Biochemist: The target is a TlpA family protein disulfide reductase from Gracilimonas: MHRAQKEAPATDFEVTLLSGETFRLSDQKGKVVLMNIWATWCPPCREETPELEELYRKYKNEGYVTLGVSIDEQGESVVRPFMEEFDVTYPMYIDTDGTVMDKYGPTMGIPTTYIIGRKGNMRYFTVGAVTKKELEPRIKELLAEES

The starting nanobody is: EVQLLESGGGLVQAGDSLRLSCAASGRTSSLGFMGWFRQAPGKEREFVAAINLKIDITYYADSVKGRFTISRDNAKNTVYLQMNSLKPEDTAIYYCAALGSSTTARSVGDIPIDYWGQGTQVTVSS

Backbone model:
Amino acid sequence: MHRAQKEAPATDFEVTLLSGETFRLSDQKGKVVLMNIWATWCPPCREETPELEELYRKYKNEGYVTLGVSIDEQGESVVRPFMEEFDVTYPMYIDTDGTVMDKYGPTMGIPTTYIIGRKGNMRYFTVGAVTKKELEPRIKELLAEES
Amino acid sequence: EVQLLESGGGLVQAGDSLRLSCAASGRTSSLGFMGWFRQAPGKEREFVAAINLKIDITYYADSVKGRFTISRDNAKNTVYLQMNSLKPEDTAIYYCAALGSSTTARSVGDIPIDYWGQGTQVTVSS
């Protein structure tokens, strides 16, 4: 996992989650946000999902949130069954209109993970599947910081 | 369309530094990503370094991390690769590459490059 060198403010966006709730990134200031760019057809994305869900359940009441951003062109017809199969409970958005990806640009591959600190600045990023062992120390570090 | 022009290659000794430049021209506002690949004789083209032009995140291949630095000059639509502590293994043709801002990955590890430069030779003698 790579530390973001500039720690620049993460670009804001507002989207409607699969739950129907509105998610605005700037409303998450004070929380640590993990943004996961993924797809249902991506085997390493499938491998990491149980660990992302475990971390979300463990830390969601301590000022942590996971946002899944699916790039699936087939939309919710493939994402909803995936979430049911893997018991995913964290916020999920499908970026069919490019609201998020136009602002964040193309990735070097998927999955891609961004971790945004309590002040809304980019802190860490990585390309490729992640594990709880890799992520949890970073999440705990950022949760220990003041907003 | 976008055109990419590399410069700065040459012949150097192991341990030396070189700086490559890639000037982009044409519809450059549509770019979201610029970077460098290299190809040694008899080998496949491999990733070296890249910068996401939207959020200023930089990426490096493990073989160059700590030795190479990618940077940009927004005023000139130019990306630089500062290559320090060069090794004979760094000998290759270095290609500038660019990707449109709306391009998304379609497979794991896919880097779907839209534009390639012509390449510039870097030769590192021992």

How does it sit?

Structural biologist: Numbering each chain sequentially, nanobody Phe33, Phe47, Tyr59 and Ile111 surround target Met108. CDR2 covers target Tyr104, Tyr114 and Phe125, while CDR3 reaches target Cys42 and Pro44. Every structure and outcome here is computed, not measured.

Biochemist: What happens when the nanobody takes Ser101 to Ile and Gly109 to Ser?

Structural biologist: In CDR3, Ser101 grazes target Met101, Gly105 and Pro106, while Gly109 has no steady partner. The pair is predicted to diminish binding. Ile101 meets target Asp102, but the nanobody shifts and loses contacts elsewhere, so the start remains the running best.

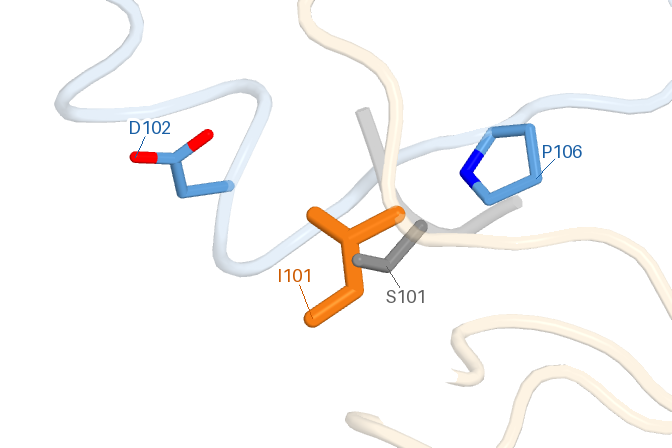
Ser101 to Ile near target Asp102 and Pro106, with the old side chain gray, the new orange and the target blue. Each close-up shows one of several predicted models, with close polar atoms joined by dashes; the discussion ignores those that don't recur across predictions.

Biochemist: And Phe33 to Leu with Ser102 to Arg?

Structural biologist: Phe33 in CDR1 rests on target Met108, and Ser102 in CDR3 brushes target Asp102. The modelled interface improves, and both mutations stay. Leu33 adds target Pro106, while Arg102 forms a salt bridge with target Asp102 and hydrogen-bonds to the target's Asp97 backbone. Positive charge plausibly suits this acidic patch, though either mutation could contribute.

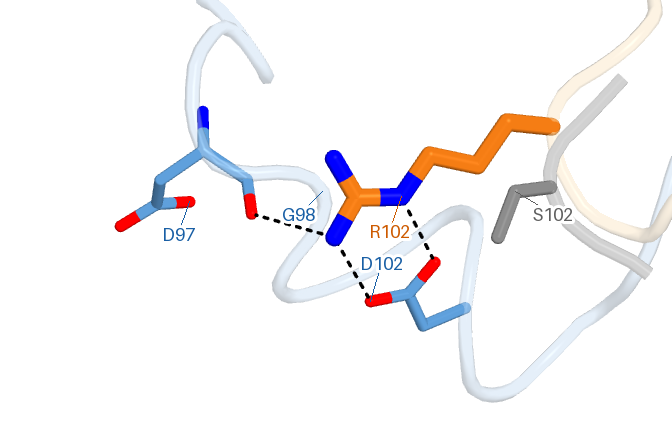
Ser102 to Arg beside target Asp97, Gly98 and Asp102.

Biochemist: What about Gly100 to Arg and Ala105 to Pro, in CDR3?

Structural biologist: Gly100 skims target Pro106, and Ala105 lies against target Met108. This is a predicted gain, and both carry forward. Arg100 remains peripheral, but Pro105 meets target Ile71 and Ile110, and nanobody Val108 regains target Cys42 and Pro44, lost in the previous round. Proline may stiffen the loop against this hydrophobic surface.

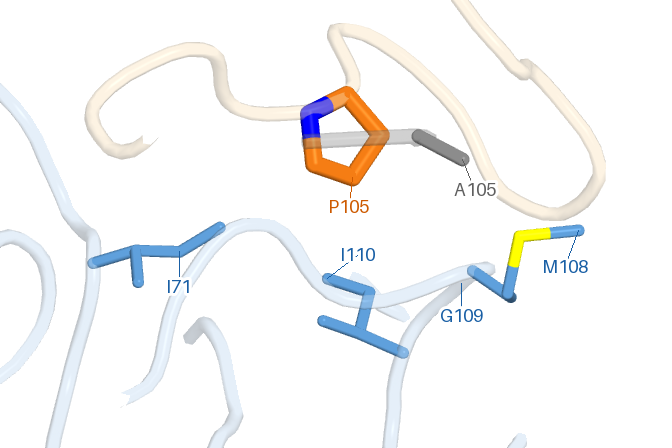
Ala105 to Pro among target Ile71, Met108 and Ile110.

Biochemist: How about Leu33 to Ile and Ile55 to Asp?

Structural biologist: Leu33 touches target Pro106 and Met108; Ile55 in CDR2 touches target Tyr104 and Tyr114. The variant is far inferior by the score and is dropped. It cannot be placed reliably, so its contacts are unknown. Burying a charge against aromatic rings may be costly, as may altered branching at 33.

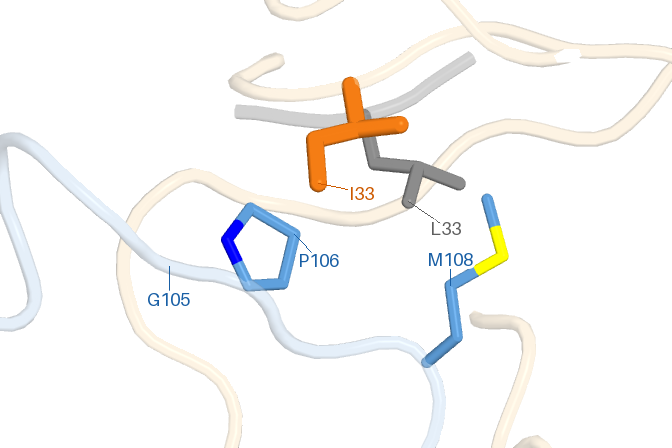
Leu33 to Ile near target Gly105, Pro106 and Met108.

Biochemist: And Leu99 to Gly, Thr104 to Arg and Arg106 to Lys?

Structural biologist: These CDR3 residues contact target Pro106, Ile71 and, faintly, Trp41, respectively. The combination is predicted to boost binding and becomes the running best. Arg104 lies along target Glu73 and hydrogen-bonds to the backbone of target Asp95 and Thr96. Gly99 and Lys106 touch little, but nanobody Val108 gains a backbone hydrogen bond with target Ile110, and nanobody Pro112 meets target Pro106. The loop may settle more closely overall.

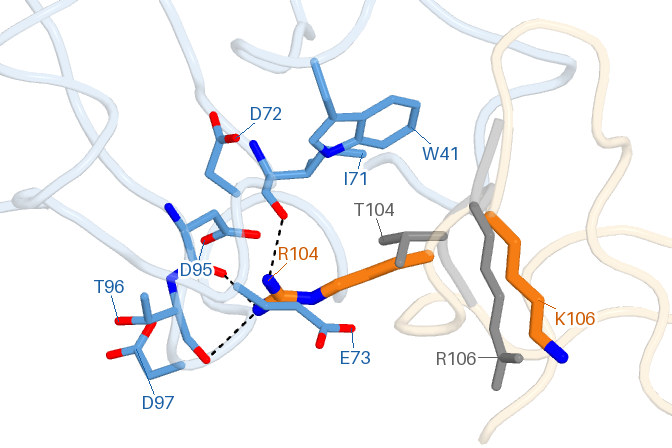
Thr104 to Arg and Arg106 to Lys near target Trp41, Glu73, Asp95 and Thr96.

Biochemist: What do Ile57 to Leu and Arg104 to Trp do?

Structural biologist: Ile57 in CDR2 sits against target Tyr114 and Phe125, and Arg104 makes those backbone bonds. The modelled interface deteriorates, so neither stays. Leu57 keeps the same partners, whereas Trp104 contacts target Glu73 and Met101 without the bonds. The backbone link to target Ile110 also goes, suggesting that the bulky ring disturbs the loop.

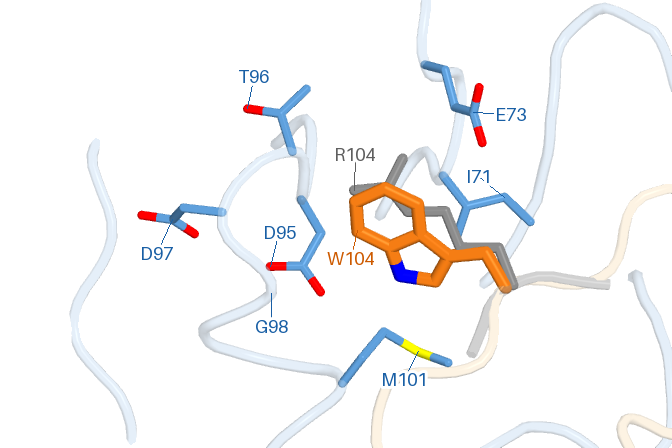
Arg104 to Trp among target Glu73, Asp95, Thr96 and Met101.

Biochemist: And Arg104 to Val with Val108 to Pro?

Structural biologist: Arg104 spans target Glu73, Asp95 and Thr96; Val108 engages target Cys42, Pro44 and Ile110. Predicted binding is essentially unchanged, and the running best stands. Pro108 preserves those contacts, while Val104 hardly reaches the target. Arginine at 104 therefore seems dispensable, unless the proline compensates.

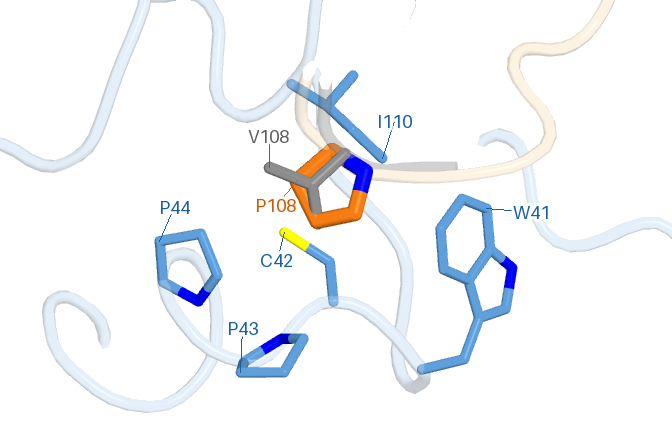
Val108 to Pro beside target Cys42, Pro44 and Ile110.

Biochemist: What about Leu33 to Val, Ile55 to Val and Tyr59 to Trp?

Structural biologist: Leu33 and Ile55 cover target Pro106, Met108, Tyr104 and Tyr114, while Tyr59 in CDR2 touches target Met108 and Phe125. A large predicted loss rules this set out. Val33 loses target Met108, Val55 loses target Tyr114, and Trp59 trades target Phe125 for Thr107 and Val127. The valines may be too short, though the tryptophan could share the blame.

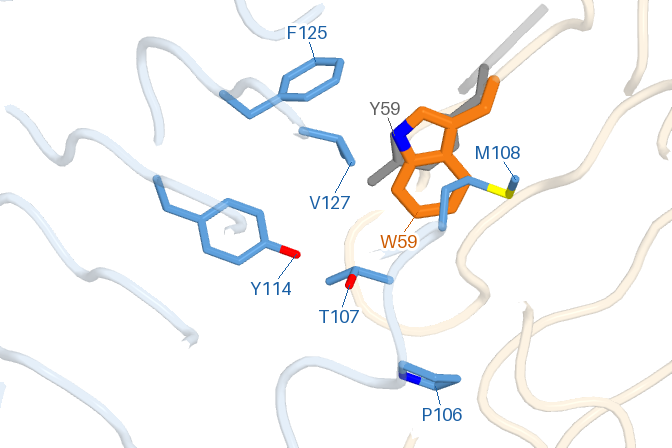
Tyr59 to Trp among target Thr107, Met108, Phe125 and Val127.

Biochemist: And Tyr59 to Phe with Ser101 to Phe?

Structural biologist: Tyr59 bridges target Met108 and Phe125, and Ser101 now rests on target Asp102. The modelled interface deteriorates sharply, and both are discarded. The pose moves: Phe101 still touches target Asp102, but Phe59 leaves target Met108 for Tyr114 and Met122, and hydrogen bonds to target Tyr104 and Ile110 vanish. Both variants enlarging position 101 shift the pose, hinting at limited room, though neither isolates that change.

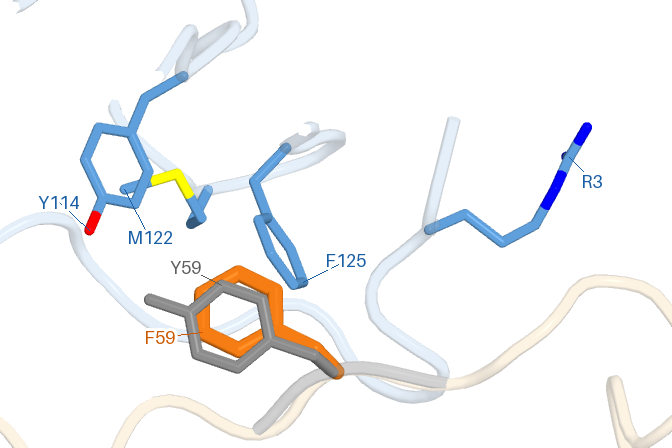
Tyr59 to Phe near target Tyr114, Met122 and Phe125, with the old binder laid onto the new pose.

Biochemist: How do Leu33 to Phe, Asn52 to Ser and Ile111 to Thr fare?

Structural biologist: Leu33 and CDR3's Ile111 flank target Met108, while Asn52 in CDR2 hydrogen-bonds to the target's Tyr104 backbone. The result is inferior by the score and is set aside. Phe33 and Thr111 keep their partners, but Ser52 loses the bond, probably through shorter reach. Threonine also offers methionine less hydrophobic surface.

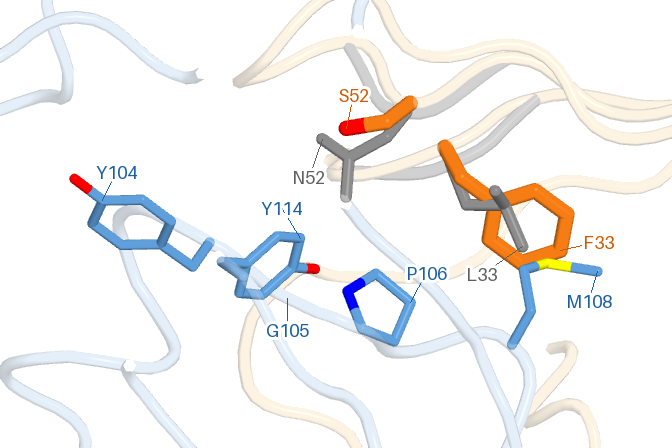
Leu33 to Phe and Asn52 to Ser near target Tyr104, Pro106 and Met108.

Biochemist: And Asn52 to Gln, Ile57 to Leu and Arg100 to Tyr?

Structural biologist: Asn52 bonds to target Tyr104, Ile57 covers target Tyr114 and Phe125, and Arg100 grazes target Pro106. This round is about level by the score, so nothing changes hands. Gln52 adds hydrogen bonds to target Pro106 and Tyr114, Leu57 adds target Met122, and Tyr100 stays peripheral. The contacts do not explain the absence of a gain.

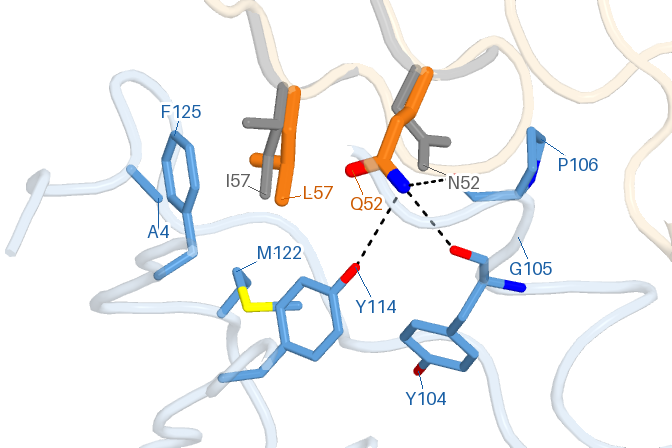
Ile57 to Leu and Asn52 to Gln near target Tyr104, Pro106, Tyr114 and Met122.

Biochemist: What about Gly32 to Ser, Lys54 to Val and Asp110 to Ser?

Structural biologist: Gly32 in CDR1 and Asp110 in CDR3 skim the target's Gly105 to Gly109 loop; Lys54 in CDR2 leans on target Lys103. Together the mutations are predicted to diminish binding greatly, and none is kept. Yet Ser32 bonds to the target's Gly105 backbone, Val54 keeps its partner, and Ser110 remains marginal. The contacts leave this loss unexplained.

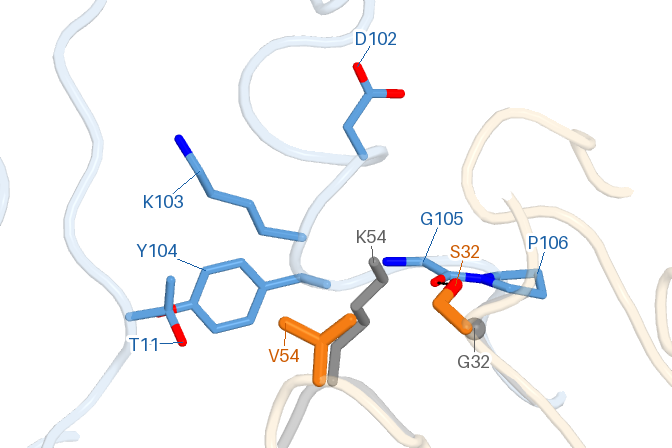
Lys54 to Val and Gly32 to Ser near target Lys103, Gly105 and Pro106.

Biochemist: And Arg102 to Lys, Ser107 to Glu and Val108 to Met?

Structural biologist: Arg102 engages target Asp97 and Asp102, Ser107 brushes target Trp41, and Val108 covers target Cys42 and Pro44. This is a predicted loss, leaving the running best intact. Lys102 lacks the salt bridge and hydrogen bond, Glu107 touches little, and Met108 on the nanobody misses target Cys42. Charge alone may not replace arginine's reach and geometry.

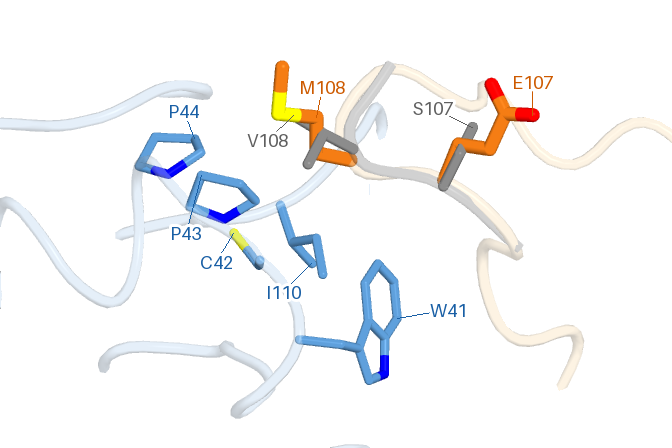
Val108 to Met and Ser107 to Glu near target Trp41, Cys42 and Pro44.

Biochemist: What of Ala50 to Gly, Asn52 to His and Ile55 to Met?

Structural biologist: In CDR2, Ala50 touches target Met108, Asn52 bonds to target Tyr104, and Ile55 covers target Tyr104 and Tyr114. The modelled interface deteriorates markedly, so these are dropped. Gly50 loses contact, although His52 retains the bond and Met55 adds target Met122. A gap beside target Met108, or crowding by the larger residues, could be responsible.

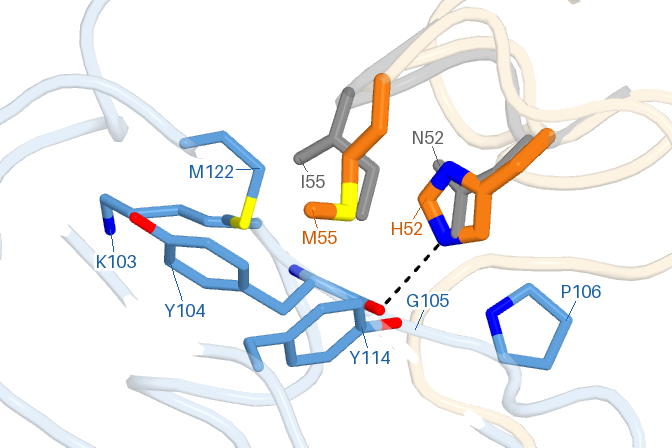
Ile55 to Met and Asn52 to His near target Tyr104, Tyr114 and Met122.

Biochemist: And Ile57 to Leu with Ser107 to Phe?

Structural biologist: Ile57 lies on target Tyr114 and Phe125, and Ser107 skims target Trp41. Predicted binding holds about steady, and neither is adopted. Leu57 again adds target Met122, while Phe107 scarcely meets the tryptophan. Both substitutions appear tolerated.

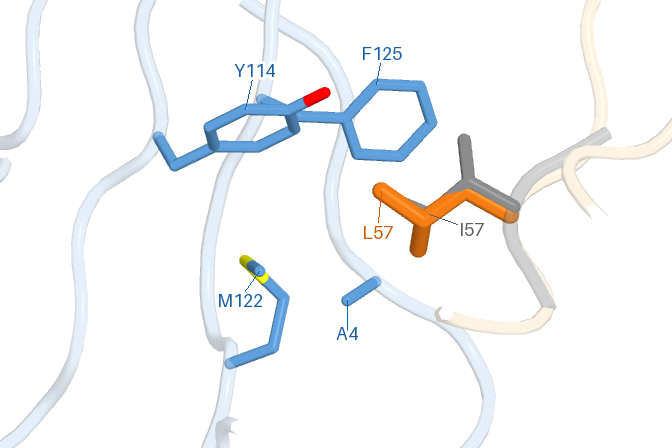
Ile57 to Leu beside target Tyr114, Met122 and Phe125.

Biochemist: Which design comes out best?

Structural biologist: The one from round five, far superior to the start by the score, with a confidently modelled interface. It carries Leu33, Gly99, Arg100, Arg102, Arg104, Pro105 and Lys106: EVQLLESGGGLVQAGDSLRLSCAASGRTSSLGLMGWFRQAPGKEREFVAAINLKIDITYYADSVKGRFTISRDNAKNTVYLQMNSLKPEDTAIYYCAAGRSRTRPKSVGDIPIDYWGQGTQVTVSS

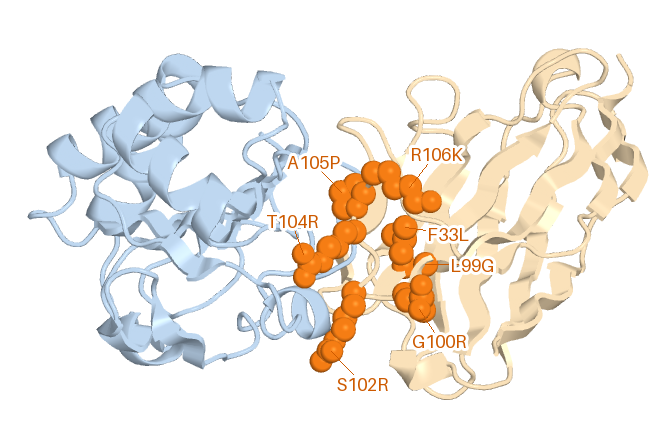
The final complex, with the target pale blue, the binder pale orange and side chains that differ from the start as orange spheres.

Biochemist: What does this target want from a binder?

Structural biologist: The predictions favor enclosing target Met108 with nanobody Leu33, Phe47, Ala50, Tyr59 and Ile111. Against the target's aromatic patch, they favor isoleucine at 55, isoleucine or leucine at 57, and an amide at 52 that reaches the backbone. In CDR3, they favor arginine at 102 for the acidic patch, proline at 105 against the target's isoleucines, and compact valine or proline at 108. Positions 100 and 107 seem permissive.

They disfavor shortening the hydrophobic core residues, charge at 55, bulk at 101 and tryptophan at 104. Because the mutations come in groups, each individual preference remains an inference.